# Minibinder mutations at the interface with DptG

The target was the DNA phosphorothioation-dependent restriction protein DptG.

Target sequence: MKNYTEKELLYKIENFRPENDDFTPLENLFNELYDNFLKKHTSNKAIVTLFKVLERFSEVSEPNVFWNIMYSLEDMDGFEQEYVNSLKRKASDITIMNLNALFNSNVTYVGNEKMEDLLDYIINNPNTSSSTVKYIKEEFVKIEEEKVKEEIELKEKTSDKNIKEKNKKWWELWK

Starting minibinder: MDRELQRRVLADFQSPEIQELLRRGRDFDRLVEIVRLVVERYPDVTDETELVFGIRHALFVAGVLVTTRQVRRLIAAAR

Computed backbone of the complex, before any changes:
Amino acid sequence: MKNYTEKELLYKIENFRPENDDFTPLENLFNELYDNFLKKHTSNKAIVTLFKVLERFSEVSEPNVFWNIMYSLEDMDGFEQEYVNSLKRKASDITIMNLNALFNSNVTYVGNEKMEDLLDYIINNPNTSSSTVKYIKEEFVKIEEEKVKEEIELKEKTSDKNIKEKNKKWWELWK
Amino acid sequence: MDRELQRRVLADFQSPEIQELLRRGRDFDRLVEIVRLVVERYPDVTDETELVFGIRHALFVAGVLVTTRQVRRLIAAAR
């Protein structure tokens, strides 16, 4: 089989177009890129190219390759700036579901961006699909409410009735 | 990337033992127990990253929202 360079693989991935919703050729290209190059070093060109693949196929999440793309990106040093850039250009099913994992892990910043500001940007971006907006409003709110509920239960012996005023949540700013 | 390993890990999560642990809770200690069961099945895996990605994805499919970093921490605790 032909041995492609990293640059050749990235070019083929940039230009990949499925036939009959077949993503197997993309998976083969990504696996070759990962196994021969990305395992060994971080590549800024690869980071940009791979996030744009997730944007191009923004409503596709079932094929395993898209998850492996996201996980490999998360494992590369310095991915956070391009992650934010990608989310602001066009949140995809993969990138927003991965953002939910970060939110669930109490991450408050992605790169230099506050999580709440990033979520507000995504919700108000005209490129963001209505299903993604709904997912954010439903799933991120549910996680935050569960955390607040657990915090209140742990403090139930406290008599400070003013604690409620300090629990205003970021989603309460949505119109 | 090892497609067969990832498929096997995903299938392992369908076992009654892991499903029961998931029903009991999704806290750190229960997730460590689940990860231990999986890690013990693959003592010959030399590239831990492939196991990390497989476990990360199987947890995601099961509705457990964790990061790659947290999965590495779960594996470390399971060993």
């Amino acid at each position: 089989m032909k041995n492609y360079t990293e640059k050749e693989l990235l070019y083929k991935i940039e230009n990949f177009r499925p036939e009959n919703d077949d993503f197997t050729p993309l998976e083969n290209l990504f696996n070759e890129l990962y196994d021969n190059f990305l395992k060994k070093h971080t590549s800024n060109k690869a980071i940009v190219t791979l996030f744009k693949v997730l944007e191009r196929f923004s409503e596709v999440s079932e094929p395993n390759v898209f998850w492996n793309i996201m996980y490999s990106l998360e494992d590369m040093d310095g991915f956070e700036q391009e992650y934010v850039n990608s989310l602001k250009r066009k949140a995809s099913d993969i990138t927003i579901m991965n953002l939910n994992a970060l939110f669930n892990s109490n991450v408050t910043y992605v790169g230099n961006e506050k999580m709440e500001d990033l979520l507000d940007y995504i919700i108000n971006n005209p490129n963001t699909s209505s299903s993604t907006v709904k997912y954010i409003k439903e799933e991120f709110v549910k996680i935050e409410e569960e955390k607040v509920k657990e915090e209140i239960e742990l403090k139930e012996k406290t008599s400070d009735k003013n604690i409620k005023e300090k629990n205003k949540k970021w989603w309460e700013l949505w119109k | 990337m090892d497609r067969e390993l990832q498929r096997r890990v995903l299938a392992d999560f369908q076992s009654p033992e892991i499903q029961e642990l998931l029903r009991r809770g999704r806290d750190f200690d229960r997730l460590v127990e689940i990860v231990r069961l999986v890690v013990e099945r693959y003592p010959d895996v030399t590239d831990e990253t492939e196991l990390v990605f497989g476990i990360r994805h199987a947890l995601f499919v099961a509705g457990v929202l964790v990061t790659t970093r947290q999965v590495r921490r779960l594996i470390a605790a399971a060993r």

All structures and effects on binding described here were computed, not measured.

## Helix 1 and the binding face of helix 4

The mutation p.Gln6Asn was evaluated against the starting design, which served as the reference, and its predicted effect on binding was neutral. In binder helix 1, Gln6 had hydrogen-bonded to target Asn64 and Asn68, whereas the shorter asparagine only rested against target Asn64. The pose shifted, and among other changes binder Thr49 gained a hydrogen bond to target Asp35 while binder Asp47 lost its salt bridge to target Lys39. Gains and losses may have cancelled, and the mutation was not kept.

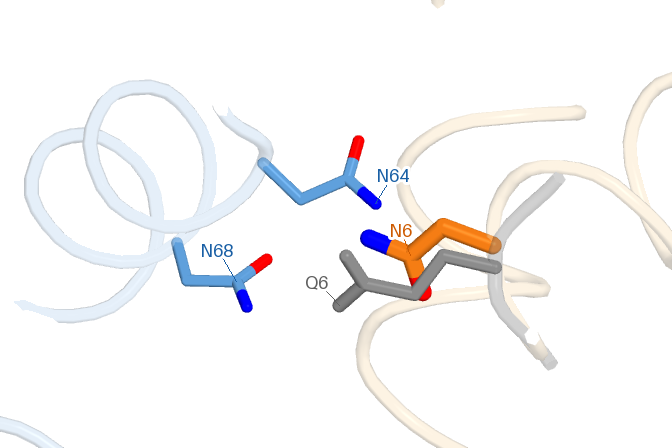
Close-up of p.Gln6Asn near target Asn64 and Asn68, with the old binder laid onto the new pose, the old side chain gray, the new one orange and target residues blue. In every panel, a dashed line is a polar contact in that particular model; only those that persist from model to model count as bonds in the text.

For p.Phe53Gly, modelled binding was far weaker than that of the reference. Phe53, in binder helix 4, had packed against target Tyr34, Tyr71 and Ser72, and without it the binder could not be placed reliably. Glycine offers no side chain to cover those tyrosines and also tends to destabilize helices, so either effect could have contributed. Phe53 stayed.

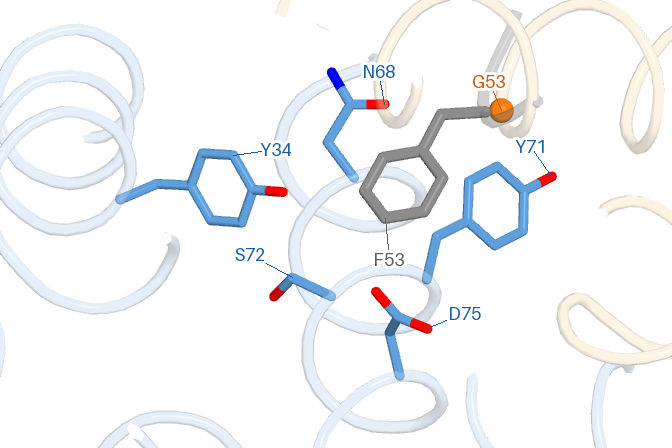
The p.Phe53Gly site with target Tyr34, Tyr71 and Ser72.

The p.Arg56Tyr mutant, set against the reference, was predicted to be a much weaker binder. Arg56 in binder helix 4 had lain against target Tyr71, formed a salt bridge with target Glu74 and hydrogen-bonded to target Asn98. The mutant gave no trustworthy pose and was dropped. A plausible cause was that tyrosine, although able to pack and hydrogen-bond, lacks arginine's charge and flexible reach.

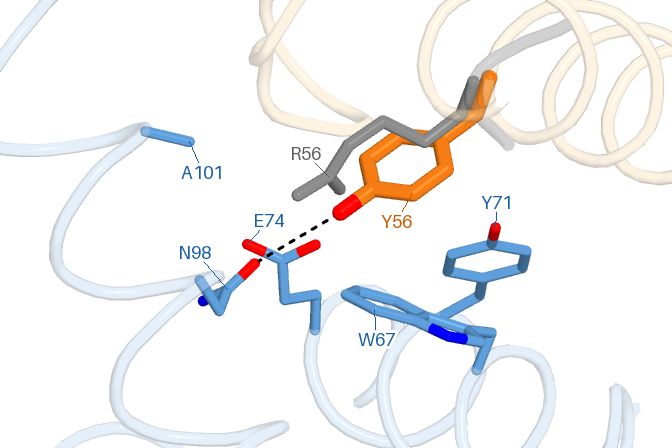
The p.Arg56Tyr site with target Tyr71, Glu74 and Asn98.

## Along helices 4 and 5

The mutation p.Thr49Val left the binder's predicted hold on the target about as it was. Thr49 in binder helix 4 had only grazed target Tyr34 and Asp75. Valine, similar in shape but nonpolar, packed against that tyrosine, and binder Phe53 gained contact with target Asn68. The extra packing brought no evident benefit, so the reference was unchanged.

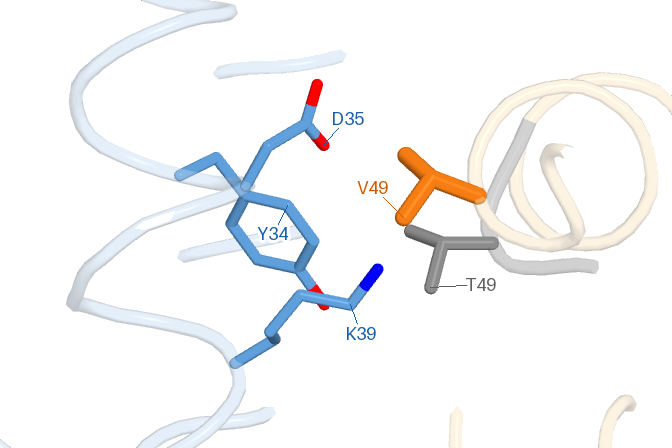
Close-up of p.Thr49Val near target Tyr34, Asp35 and Lys39, with the old binder superimposed on the new pose.

Against the reference, p.Arg72Gly likely lost on binding, according to the prediction. Arg72 in binder helix 5 had formed a salt bridge with target Asp75, whereas glycine made no lasting contact and the pose moved. The charge pair may have helped to position this helix, though glycine could also have loosened the helix itself. Arg72 was retained.

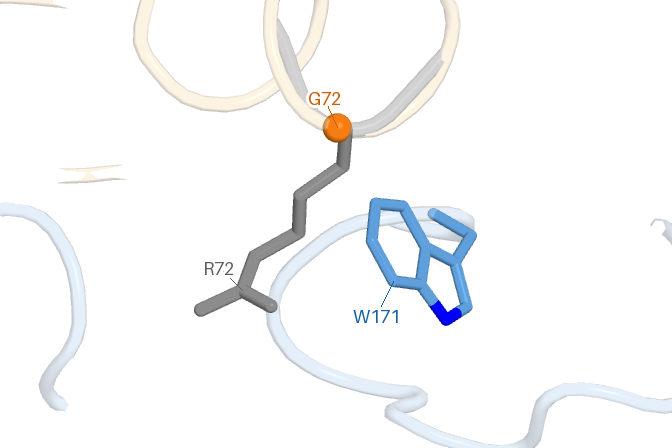
Close-up of p.Arg72Gly with target Trp171, the old binder overlaid on the new pose.

When p.Gln70Thr was evaluated, the computed effect on binding was neutral. Gln70 in binder helix 5 had hydrogen-bonded to target Ser105, and the shorter threonine made no consistent contact. That bond therefore seemed dispensable, perhaps because water could satisfy the same groups. The mutation was not carried forward.

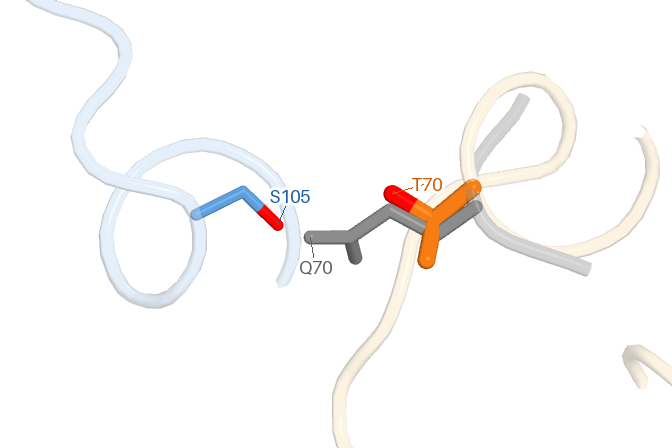
The p.Gln70Thr site with target Ser105.

For p.Thr49Arg/p.Phe53Ile/p.Arg56Tyr, predicted binding was far weaker than that of the reference. These helix 4 mutations put a long, charged side chain near target Tyr34, removed the aromatic ring that had met target Tyr34 and Tyr71, and took away the charge paired with target Glu74. No reliable pose emerged, and the mutant was discarded. Since p.Arg56Tyr alone had already been very damaging, the result said little about the other two mutations.

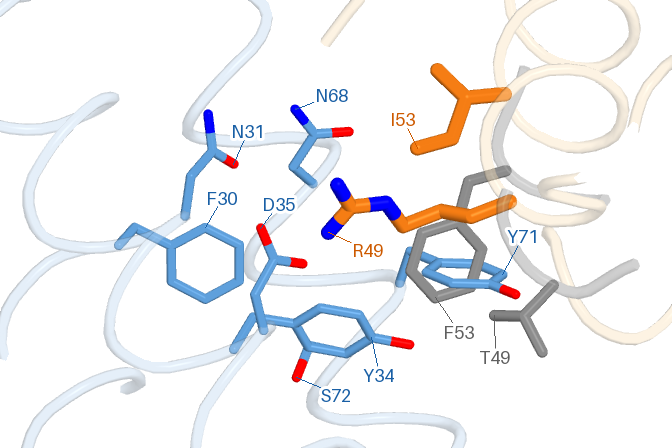
The p.Phe53Ile and p.Thr49Arg sites with target Tyr34, Asp35, Tyr71 and Ser72.

## Helix 4 and its surroundings

Compared with the reference, the p.Phe60Met mutant was a stronger predicted binder. Phe60 in binder helix 4 had packed against target Trp67 and Met97. Methionine kept only the Trp67 contact, while nearby binder His57 gained a hydrogen bond to target Asn64. A slimmer, flexible hydrophobic side chain may have let this part of the helix settle more comfortably than a rigid ring did. This mutant became the reference.

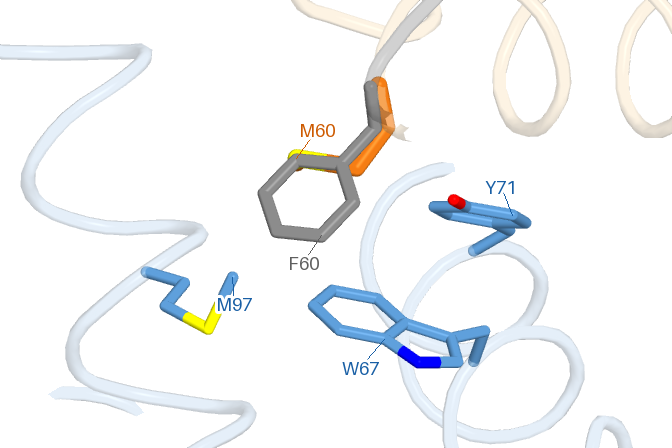
The p.Phe60Met site with target Trp67, Tyr71 and Met97.

The combination p.Arg23Glu/p.Val61Glu/p.Ala62Ser tightened the binder's modelled hold on the target. Binder position 23 lay in helix 2 and positions 61 and 62 in helix 4, and none touched the target consistently before or after. Elsewhere, a salt bridge between binder Arg69 and target Glu80 disappeared, so the contacts did not explain the gain. No single mutation could be credited, and all three were carried into the new reference alongside Met60.

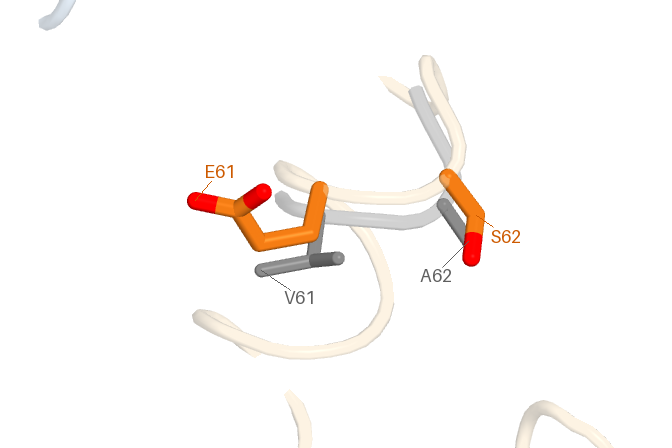
The p.Val61Glu and p.Ala62Ser sites, with no target residue near enough to be drawn.

In the prediction, p.Glu50Gln likely tied with the reference on binding. Glu50 in binder helix 4 had sat close to target Asp35, another negative residue. Glutamine removed that pairing of like charges and just brushed target Tyr34, while binder Arg3 lost its hydrogen bond to target Asn28. Any relief of repulsion was apparently small or offset, and Glu50 remained.

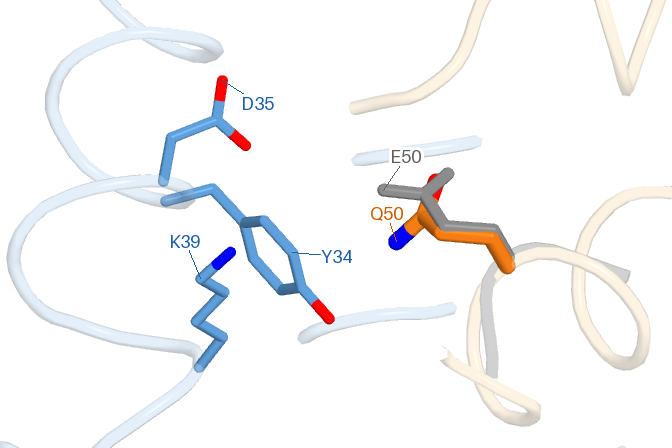
The p.Glu50Gln site with target Tyr34, Asp35 and Lys39.

The mutant p.Gln6Lys/p.His57Tyr/p.Leu65Val was evaluated for binding, and the prediction was strongly unfavorable. Binder Gln6 had hydrogen-bonded to target Asn64 and Asn68. Binder His57 had packed against target Trp67 and Tyr71 and hydrogen-bonded to target Asn64 and Tyr71, while Leu65, in a binder loop, had rested on target Ala101 and Asn104. The mutant had no dependable pose and was set aside. The added charge, the larger ring or the shorter loop side chain could each have been responsible.

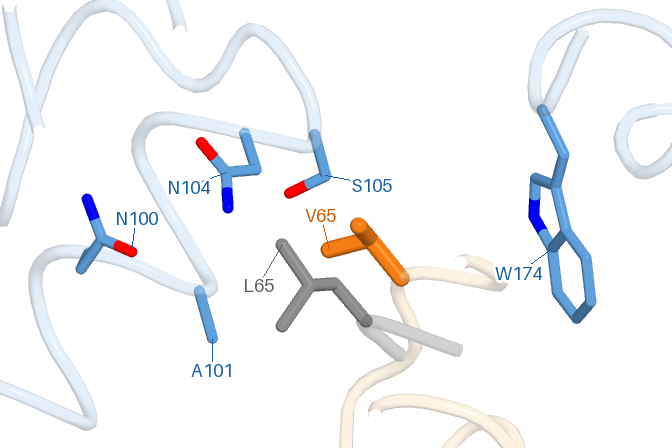
The p.Leu65Val site with target Asn100, Ala101 and Asn104.

For the reversion p.Met60Phe, computed binding was weaker than that of the reference, in which binder Met60 now lay against target Ala101. Phenylalanine returned to target Trp67 and Met97, but binder His57 lost its hydrogen bond to target Asn64 and binder Phe53 lost contact with target Asp75. This agreed with the earlier exchange and suggested that the ring made its contacts at some cost to its neighbors. Met60 was kept.

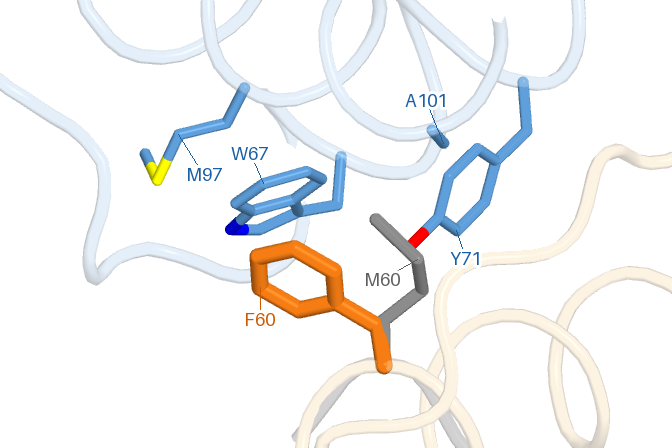
The p.Met60Phe site with target Trp67, Met97 and Ala101.

## The binder loops and the surface around target Tyr71

Set against the reference, p.Met1Gln/p.Thr67Ala/p.Arg72Ala was predicted to be a weaker binder. At the binder's N terminus, Met1 had packed against target Phe30, Asn31, Tyr34 and Asn68, with a backbone hydrogen bond to target Asp35, and polar glutamine maintained none of this. Binder loop residue Thr67 had rested on target Leu102, whereas alanine only skimmed target Asp75, Trp170 and Trp171. Binder Ala72 could not replace the salt bridge to target Asp75.

The pose also shifted, bringing binder Thr49 onto target Tyr34 and Asp35 and parting binder Asp47 from target Lys39. The loss was consistent with that of p.Arg72Gly but could not be assigned to one mutation, and none was kept.

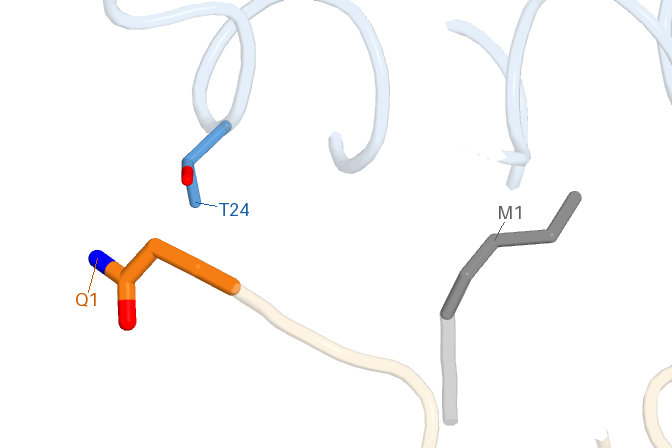
Close-up of p.Met1Gln with target Thr24, the old binder laid onto the new pose.

The combination p.Phe53Ala/p.His57Phe/p.Val66Leu left the predicted hold far looser than in the reference. Alanine removed the binder ring that had packed against target Tyr34, Tyr71, Ser72 and Asp75. Phenylalanine at binder position 57 remained aromatic but lacked the nitrogens needed for hydrogen bonds to target Asn64 and Tyr71, while binder loop residue Val66 had scarcely reached target Ala101. The mutant could not be placed with confidence and was dropped. The helix 4 changes seemed the likelier causes, though neither was isolated.

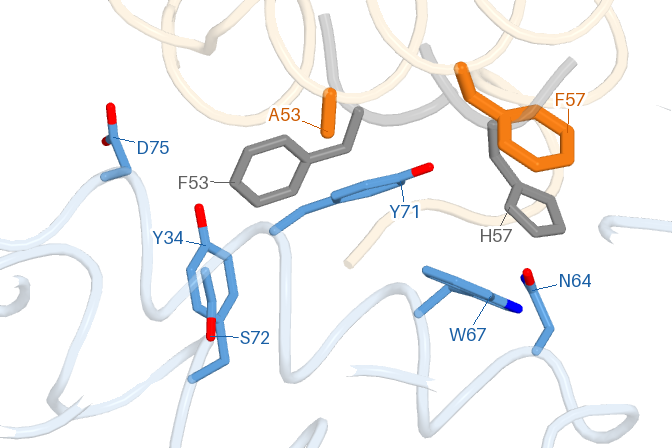
The p.Phe53Ala and p.His57Phe sites with target Tyr34, Asn64, Trp67 and Tyr71.

Against the reference, p.Thr68Asn won on predicted binding by a wide margin. Thr68 in binder helix 5 had hydrogen-bonded to target Glu74. The new asparagine packed against that glutamate and made a backbone hydrogen bond to it, and also hydrogen-bonded to target Asp75 and the backbone of target Tyr71. Its amide, reaching farther than threonine's hydroxyl, probably suited this cluster of oxygen acceptors. Although binder Gln6 lost its bond to target Asn64, the mutant became the reference.

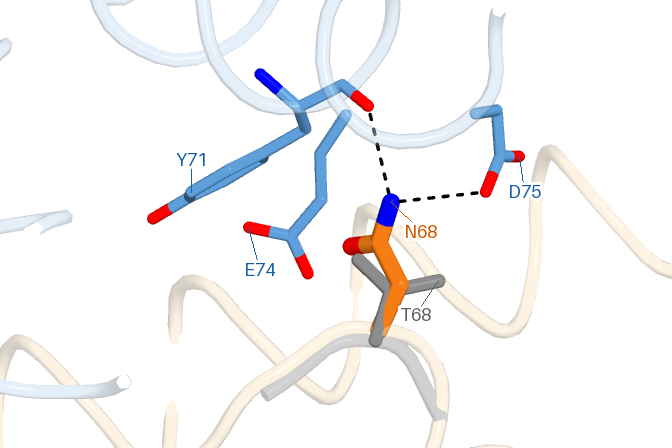
The p.Thr68Asn site with target Tyr71, Glu74 and Asp75.

On evaluation, the computed effect of p.Arg56Val on binding was unfavorable. Valine still packed against target Tyr71 but lost arginine's salt bridge to target Glu74 and hydrogen bond to target Asn98. Binder Asn68 also lost its backbone bond to target Glu74, and binder Phe53 its contact with target Ser72, although binder Gln6 regained its bond to target Asn64. Nonpolar packing alone appeared insufficient here, and Arg56 stayed.

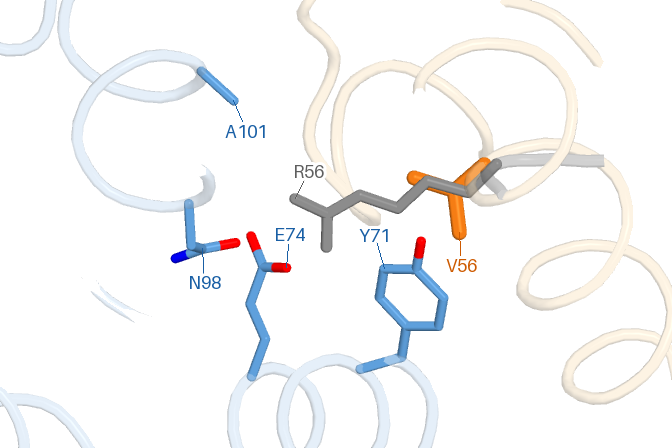
The p.Arg56Val site with target Tyr71, Glu74, Asn98 and Ala101.

For p.Gln6His/p.Leu65Thr/p.Asn68Arg, binding was expected to be far weaker than that of the reference. Binder Gln6 had hydrogen-bonded to target Asn68, and binder Leu65 had covered target Asn100, Ala101 and Asn104, with a backbone bond to the last. Binder Asn68 had engaged target Tyr71, Glu74 and Asp75. Arginine may have been too long for that site despite its complementary charge, or threonine too small to replace leucine. With no credible pose the causes remained unresolved, and the mutant was discarded.

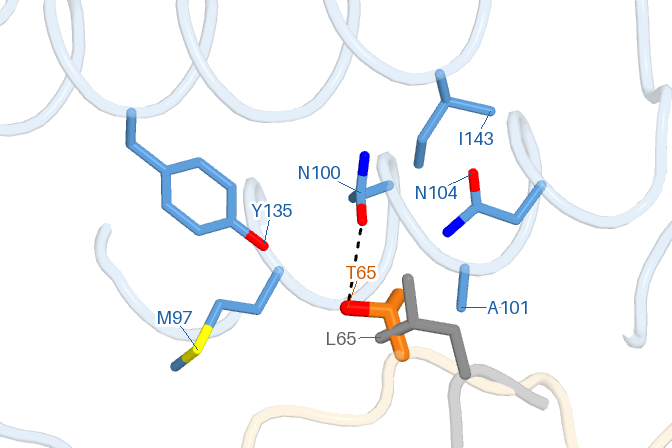
The p.Leu65Thr site with target Asn100, Ala101, Asn104 and Ile143.

The p.Arg56Tyr mutant, this time made from the updated reference, was again a much weaker predicted binder. Tyrosine kept arginine's contacts with target Tyr71 and Asn98 and added packing against target Trp67, but the salt bridge to target Glu74 was gone. The pose shifted, with binder Thr49 and Val52 gaining contacts while binder Phe53 left target Ser72 and Asp75 for target Asn68. Together with the valine result, this suggested that the positive charge mattered and that a bulky ring did further harm by displacing the helix. The reference was unchanged.

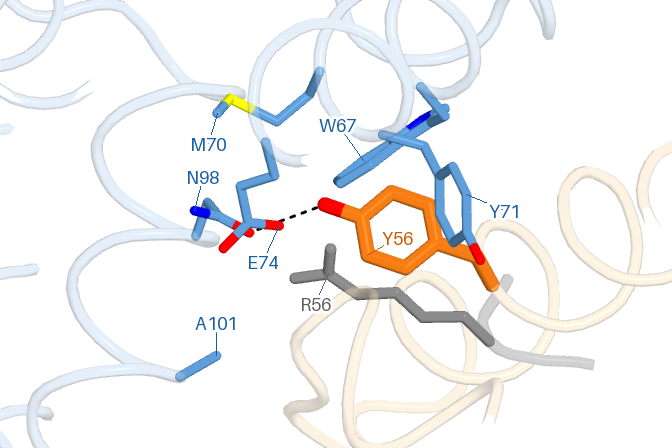
The p.Arg56Tyr site with target Trp67, Tyr71, Glu74 and Asn98.

## The whole interface

The best design was p.Arg23Glu/p.Phe60Met/p.Val61Glu/p.Ala62Ser/p.Thr68Asn. It had a confidently modelled interface and was predicted to bind far better than the starting minibinder.

Final sequence: MDRELQRRVLADFQSPEIQELLERGRDFDRLVEIVRLVVERYPDVTDETELVFGIRHALMESGVLVTNRQVRRLIAAAR

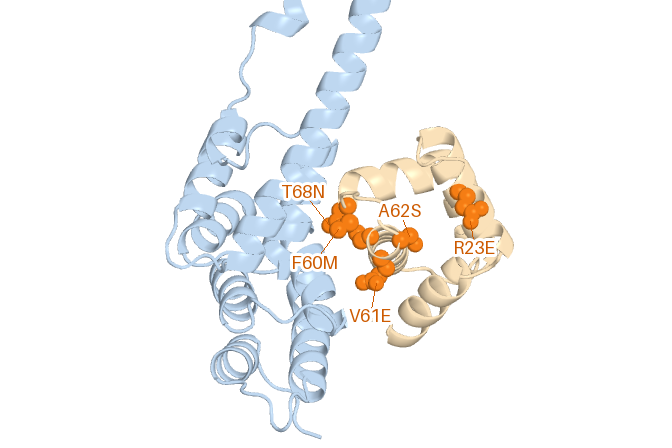
The whole final complex, with the target pale blue, the binder pale orange and the side chains that differ from the start as orange spheres.

The predictions favored an interface centered on target Tyr71 and carried by binder helix 4. This meant an aromatic ring at binder position 53, a long, positive arginine at 56 to reach target Glu74, and flexible methionine in preference to phenylalanine at 60. Toward the acidic target pair Glu74 and Asp75, they favored a hydrogen-bonding asparagine at binder position 68 and arginine at 72. Binder His57 supplied both packing and hydrogen bonding, and binder Met1 and Leu65 gave hydrophobic cover on either side, although these residues were changed only in combinations. Binder Glu23, Glu61 and Ser62 were favored as a set, for reasons the contacts did not show.

The predictions were largely indifferent to the conservative single changes at binder positions 6, 49, 50 and 70. They argued against stripping the ring from binder position 53 and against replacing the arginines at 56 and 72 with uncharged residues, even where the replacement at 56 added packing.